Engineer: The target is a gammaproteobacterial hydroxymyristoyl-ACP dehydratase: MHTHRSPAPMPPIADLLPHNAPMVLVDSIIRWDEQSIHCQSRSHLQRDNPLRDAGMLSVFAGVEYAAQAMAAHARLLLSDTTDARPRKGFIAVASKLAAHVDTLDSIAGSLHIEARMLAHNADSSLYAFTLSTGDQTLLTGQLTAVTISDEGADL

The starting nanobody, numbered sequentially along the chain, is: QVQLVESGGGLVQPGGSLRLSCAASGFTSSIALVAWFRQAPGKEREGVSWLFTGGGITTYVDSVKDRFTISRHNANNTVYLQMNMLKPEDTAIYYCAASQASVVFKGADQYAYWGQGTQVTVSS

Analyst: Every structure and effect here is computed by prediction rather than measured.

Engineer: The first trial changes the binder's threonine 59 to phenylalanine, in CDR2. What happens?

Analyst: It is predicted to improve binding. Thr59 only grazes the target's Asp154 and Leu155, whereas Phe59 rests against Ile91 and Val93 on a target strand. The ring probably covers that hydrophobic surface better. This design becomes the reference, the running best on which further mutations are made.

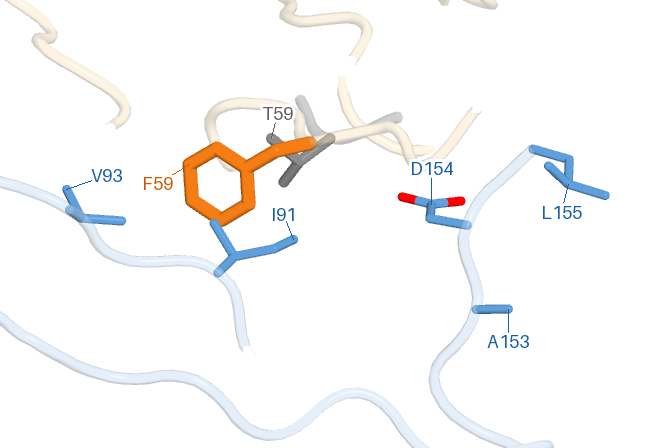
Threonine 59 to phenylalanine near Ile91, Val93 and Leu155, with the old side chain gray, the new one orange and target residues blue. Dashes in these pictures mark polar contacts in a single prediction; the text follows the consensus of the predictions, so the two can differ.

Engineer: What about serine 102 to aspartate, in CDR3?

Analyst: Predicted binding is greatly impaired. Ser102 hydrogen-bonds to Glu64 on a target helix, using both backbone and side chain. With aspartate, the model cannot place the binder reliably, plausibly because one carboxylate would face another. Serine stays.

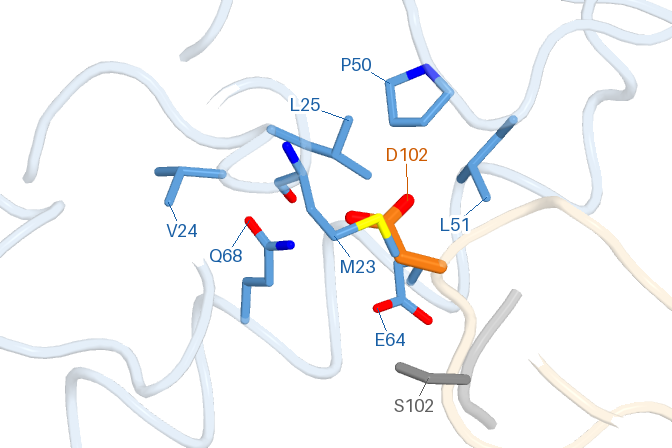
Serine 102 to aspartate, overlaid on the earlier pose, near the target's Met23, Glu64 and Gln68.

Engineer: And tyrosine 113 to threonine, also in CDR3?

Analyst: That is predicted to impair binding. Tyr113 lies against Asp53 in a target loop and hydrogen-bonds to it. Threonine keeps no lasting contact, probably because its hydroxyl cannot reach as far, so the reference retains tyrosine.

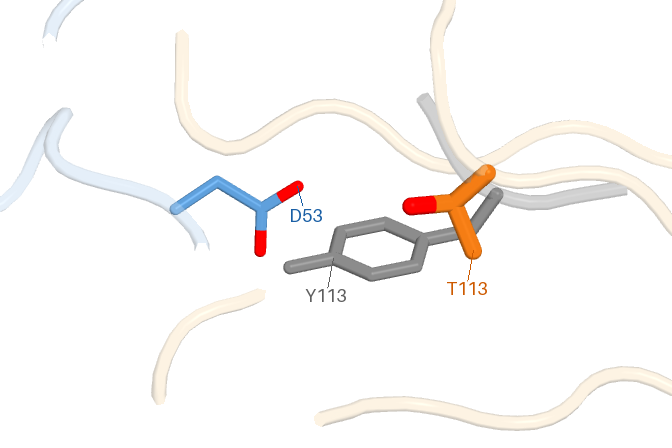
Tyrosine 113 to threonine, with the target's Asp53.

Engineer: How does serine 102 to glutamine fare?

Analyst: It is predicted to impair binding severely and is dropped. Serine's bonds to Glu64 give way to an uncertain binding mode. Glutamine is neutral and can donate hydrogen bonds, which suggests that size matters here as well as charge.

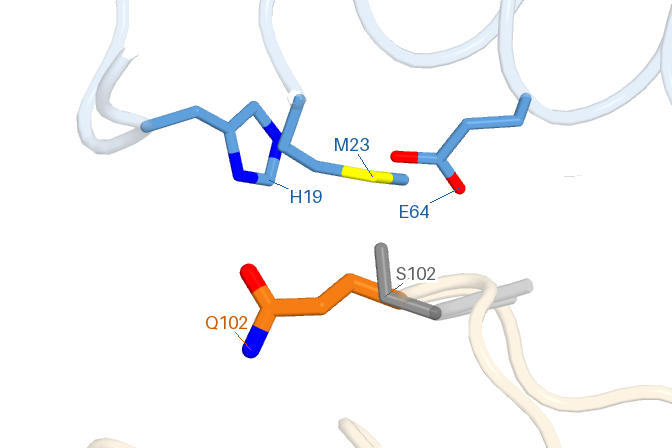
Serine 102 to glutamine near the target's His19, Met23 and Glu64.

Engineer: Suppose we pair serine 102 to tyrosine with tyrosine 113 to tryptophan.

Analyst: The prediction is much weaker binding, and neither mutation is kept. The reference bonds to Glu64 and Asp53 through these positions, while the variant has no dependable placement. Crowding at 102 would fit the glutamine result, but this trial cannot divide the blame.

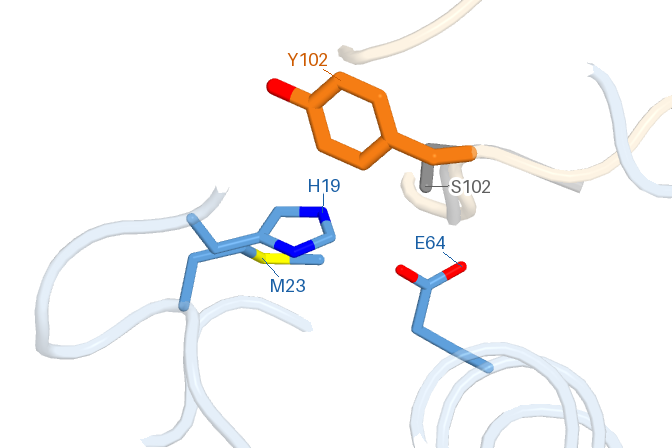
Serine 102 to tyrosine near the target's His19, Met23 and Glu64.

Engineer: In CDR2, what comes of threonine 58 to valine with phenylalanine 59 to valine?

Analyst: Together they are predicted to impair binding. Thr58 only brushes the target's Ile91, whereas Val58 pairs backbone to backbone with Ala153. Val59 keeps Ile91 but trades Val93 for Ala153 and Leu155. The binder's Trp50 and Tyr60 also engage Leu155, and its Lys65 meets Asp154, but its Ile57 leaves Ile91 and its Val103 leaves Glu64. Holding the target's tail apparently fails to make up for the losses, and the reference stands.

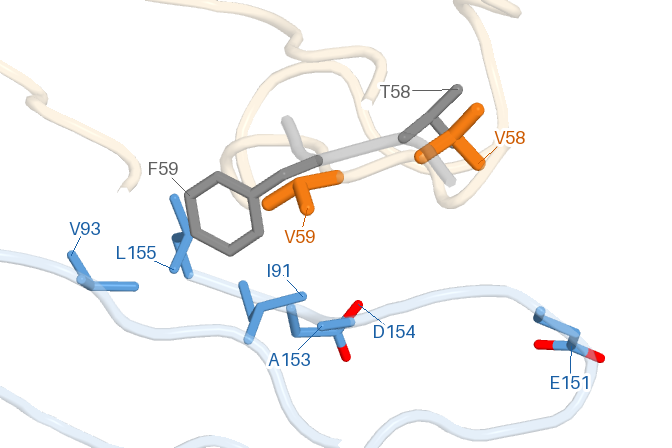
Threonine 58 to valine and phenylalanine 59 to valine near the target's Ile91, Val93, Ala153 and Leu155.

Engineer: Next is glutamine 110 to glutamate, in CDR3.

Analyst: Binding is predicted to suffer badly, so glutamine remains. Gln110 sits against the target's Phe60. Glutamate touches Leu97 instead, and the binder's Val103 picks up Ala94. Those shifts hardly explain so large a drop, though a charge among hydrophobic side chains may be costly to strip of water.

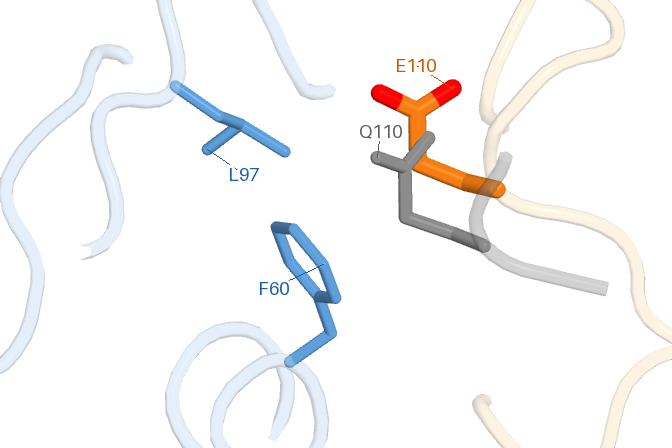
Glutamine 110 to glutamate beside the target's Phe60 and Leu97.

Engineer: What if phenylalanine 59 to valine comes with tyrosine 113 to tryptophan?

Analyst: This pair is predicted to impair binding and is set aside. Val59 again keeps Ile91 and exchanges Val93 for Leu155, and the binder's Trp50, Tyr60 and Lys65 again meet the tail. Trp113 still touches Asp53, but without tyrosine's hydrogen bond. Either loss could be responsible.

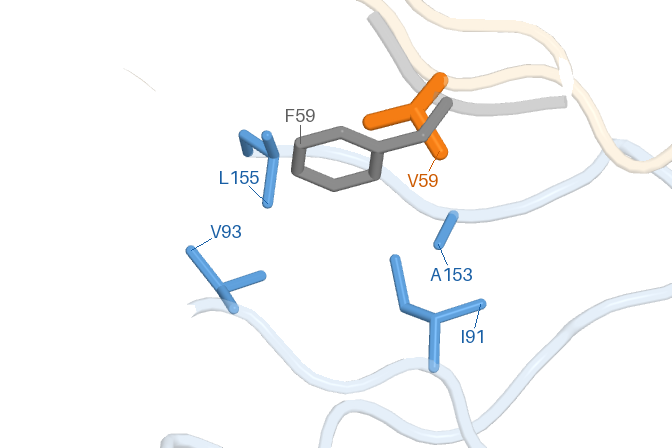
Phenylalanine 59 to valine near the target's Ile91, Val93 and Leu155.

Engineer: How about phenylalanine 105 to leucine, in CDR3?

Analyst: Predicted binding is about the same. Phe105 spans the target's Val63, Ala94 and Leu97, while leucine reaches only Val63. The binder's Val103 gains Val93 and Ala94 as it leaves Glu64, which may compensate. The reference keeps phenylalanine.

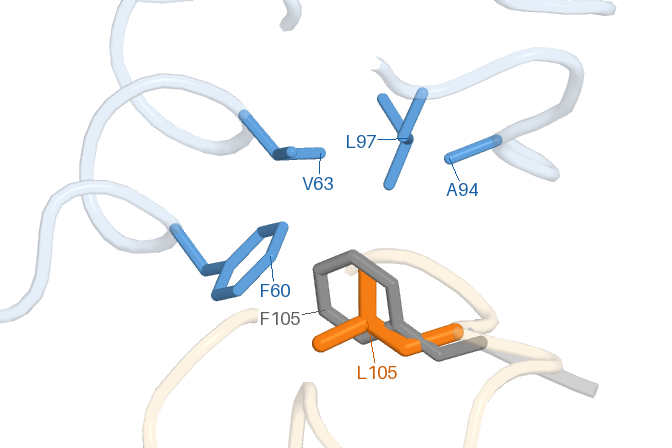
Phenylalanine 105 to leucine among the target's Phe60, Val63, Ala94 and Leu97.

Engineer: And serine 102 to glutamate?

Analyst: It is predicted to impair binding sharply. In place of serine's bonds to Glu64, there is again no trustworthy arrangement of the complex. Glutamate is both longer and negative, likely a poor match on each ground, so serine stays.

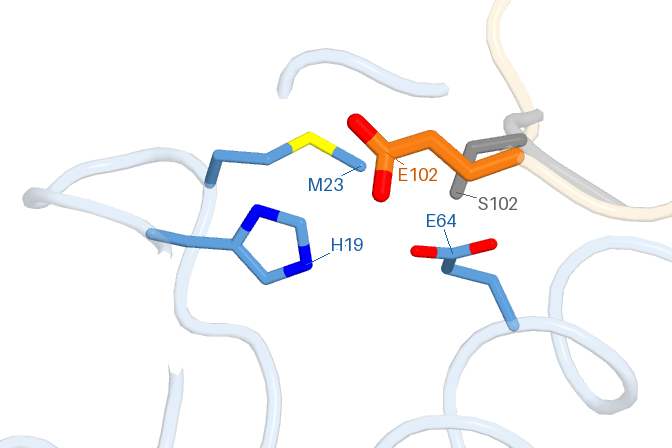
Serine 102 to glutamate near the target's His19, Met23 and Glu64.

Engineer: What do threonine 58 to histidine and glutamine 110 to tyrosine do together?

Analyst: They are predicted to impair binding and are not carried forward. Where Thr58 skims Ile91, His58 meets the target's Glu151 and Gly152 and forms a backbone bond with Ala153. Tyr110 adds Leu97 to Phe60, and the binder's Lys106 gains Val93. However, Phe59 swaps Val93 for Leu155. That echoes the Val59 designs and may be the cost, though neither mutation is isolated.

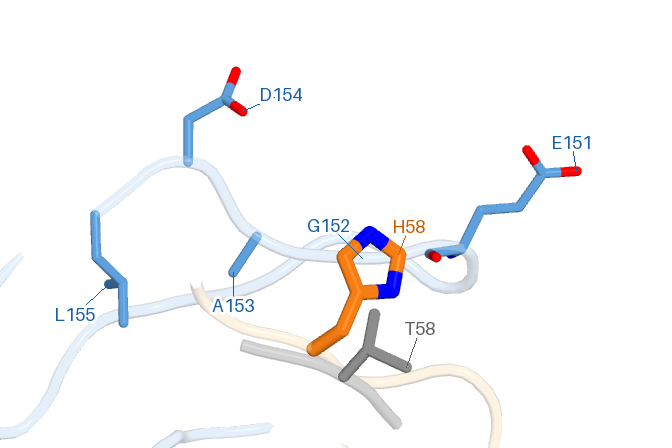
Threonine 58 to histidine near the target's Glu151, Gly152 and Ala153.

Engineer: Now take alanine 101 to valine, in CDR3.

Analyst: The mutation is predicted to improve binding. Ala101 makes only glancing contact with the target's Leu51 and Glu64. Valine settles against Glu64, which the binder's Val103 lets go. Its extra methyl groups probably fill spare room beside the helix. This is the new reference.

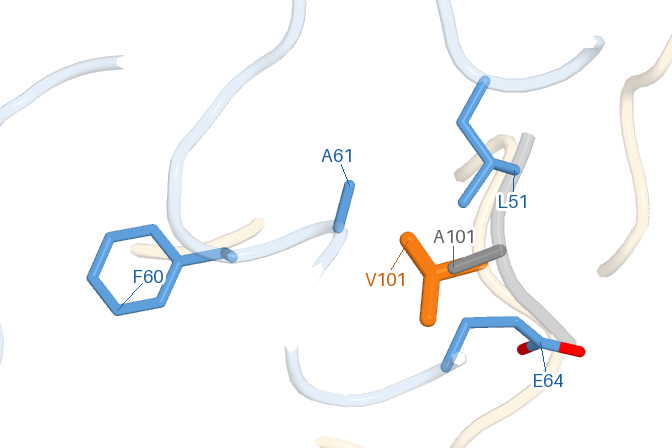
Alanine 101 to valine near the target's Leu51, Phe60, Ala61 and Glu64.

Engineer: What follows from threonine 58 to isoleucine plus serine 102 to aspartate?

Analyst: A large loss of predicted binding, leaving the reference as it is. Position 58 just brushes the target's Ala153 either way, but Asp102 puts a negative charge near Glu64, where serine made hydrogen bonds. The binder shifts, its Phe59 losing Val93 and its Gln100 losing a bond to the Arg52 backbone. Aspartate is the likely cause, given its similar effect alone.

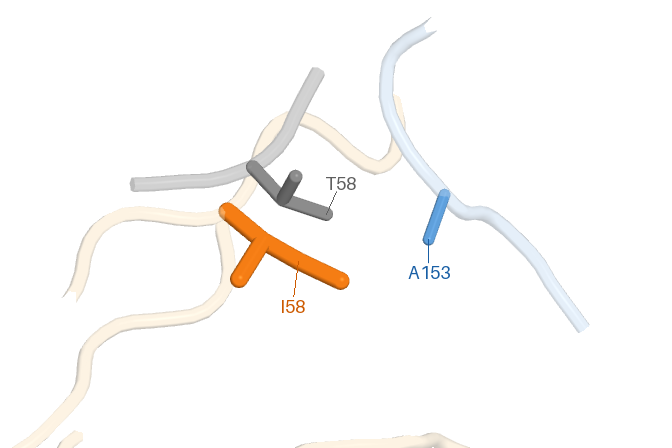
Threonine 58 to isoleucine, with the target's Ala153.

Engineer: Does glutamine 100 to leucine, in CDR3, make a difference?

Analyst: It leaves predicted binding essentially unchanged. Gln100 touches the target's Leu51 and hydrogen-bonds to the backbone of Pro50 and Arg52. Leucine cannot make those side-chain bonds but lies against Leu51 and Asp53, seemingly an even trade. Glutamine is retained.

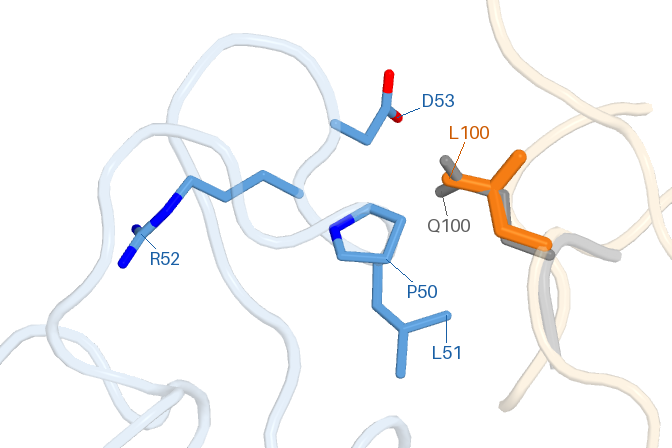
Glutamine 100 to leucine beside the target's Pro50, Leu51, Arg52 and Asp53.

Engineer: And serine 30 to arginine, in CDR1?

Analyst: There is little predicted effect on binding. Ser30 scarcely reaches the target's Pro50, while arginine hydrogen-bonds to the Arg52 backbone. The binder's Val101 loses Glu64, perhaps offsetting that gain, and the mutation is not adopted.

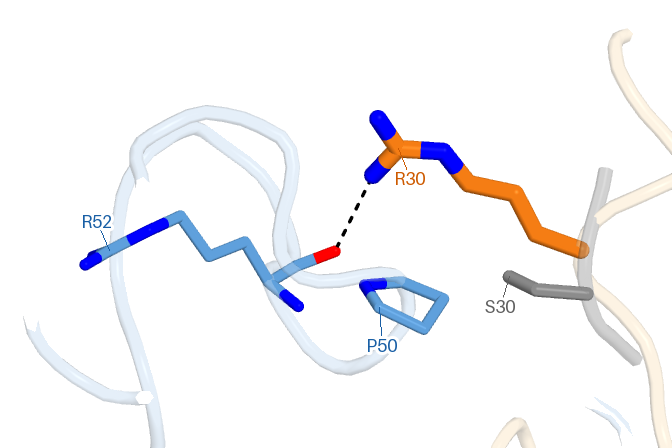
Serine 30 to arginine near the target's Pro50 and Arg52.

Engineer: How about threonine 58 to leucine with tyrosine 113 to threonine?

Analyst: The combination is predicted to impair binding, so the reference holds. Thr58 grazes the target's Ala153, and leucine merely grazes that and Ile91. Thr113 gives up the hydrogen bond to Asp53 with nothing stable in its place, probably the main cost, since that mutation is also unfavorable alone.

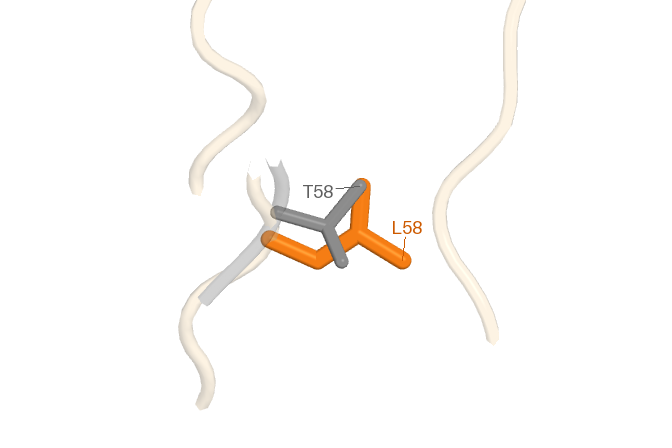
Threonine 58 to leucine, with no target residue close enough to be drawn.

Engineer: What about phenylalanine 52 to leucine, in CDR2, with phenylalanine 105 to leucine?

Analyst: These are predicted to improve binding, and both enter the reference. Leu52 has only slight contact with the target's Ile91, which Phe52 leaned on, and Leu105 keeps Val63 while releasing Ala94 and Leu97. Meanwhile, the binder's framework residue Lys65 forms a salt bridge with Asp154, its Val101 moves from Glu64 to Val63, and its Tyr113 rests against Asp53. Smaller side chains may let the binder settle differently. Leu105 alone was neutral in an earlier reference and Leu52 is never tried alone, so the credit belongs to the pair.

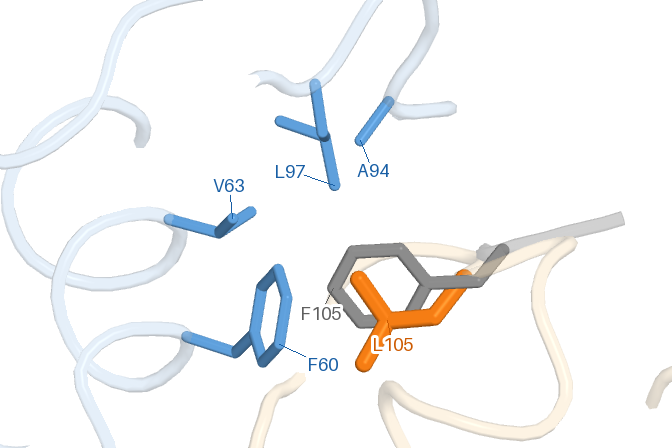
Phenylalanine 105 to leucine near the target's Phe60, Val63, Ala94 and Leu97.

Engineer: Which design is best overall?

Analyst: The one carrying Leu52, Phe59, Val101 and Leu105. It is predicted to bind far better than the start, with a confidently modelled interface.

Its sequence is: QVQLVESGGGLVQPGGSLRLSCAASGFTSSIALVAWFRQAPGKEREGVSWLLTGGGITFYVDSVKDRFTISRHNANNTVYLQMNMLKPEDTAIYYCAASQVSVVLKGADQYAYWGQGTQVTVSS

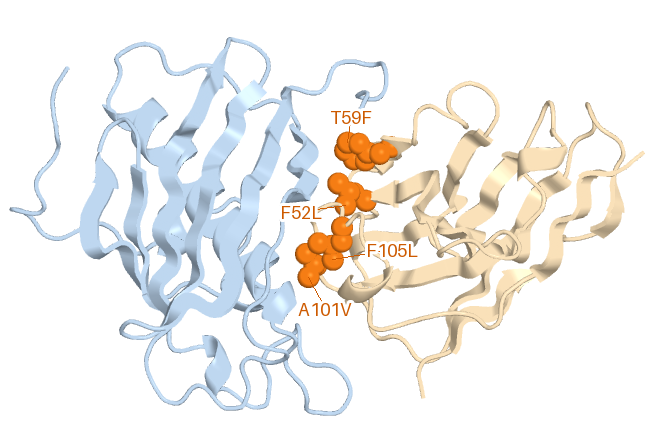
The final complex, with the target pale blue, the binder pale orange and side chains that differ from the start as orange spheres.

Engineer: So what does this target want from a binder?

Analyst: The predictions favor a CDR3 that bridges the target's helix and strand. The binder's small, neutral Ser102 bonds to Glu64, while Val101, Val103 and Leu105 gather around Val63, and Val104 pairs its backbone with Ala92 and Ala94. In CDR2, they favor an aromatic ring at 59 over the target's Ile91 and Val93, alongside Ile57, with leucine at 52 when 105 is also leucine. At the edges, they favor tyrosine at 113 for the target's Asp53 and neutral glutamine at 110 against Phe60, with the binder's Lys65 and Trp50 meeting the tail. Positions 30 and 100 appear more forgiving.

The changes to avoid are larger or acidic residues at 102, glutamate at 110, losing the hydrogen bond from 113, and gaining tail contacts at the expense of position 59's hold on Val93.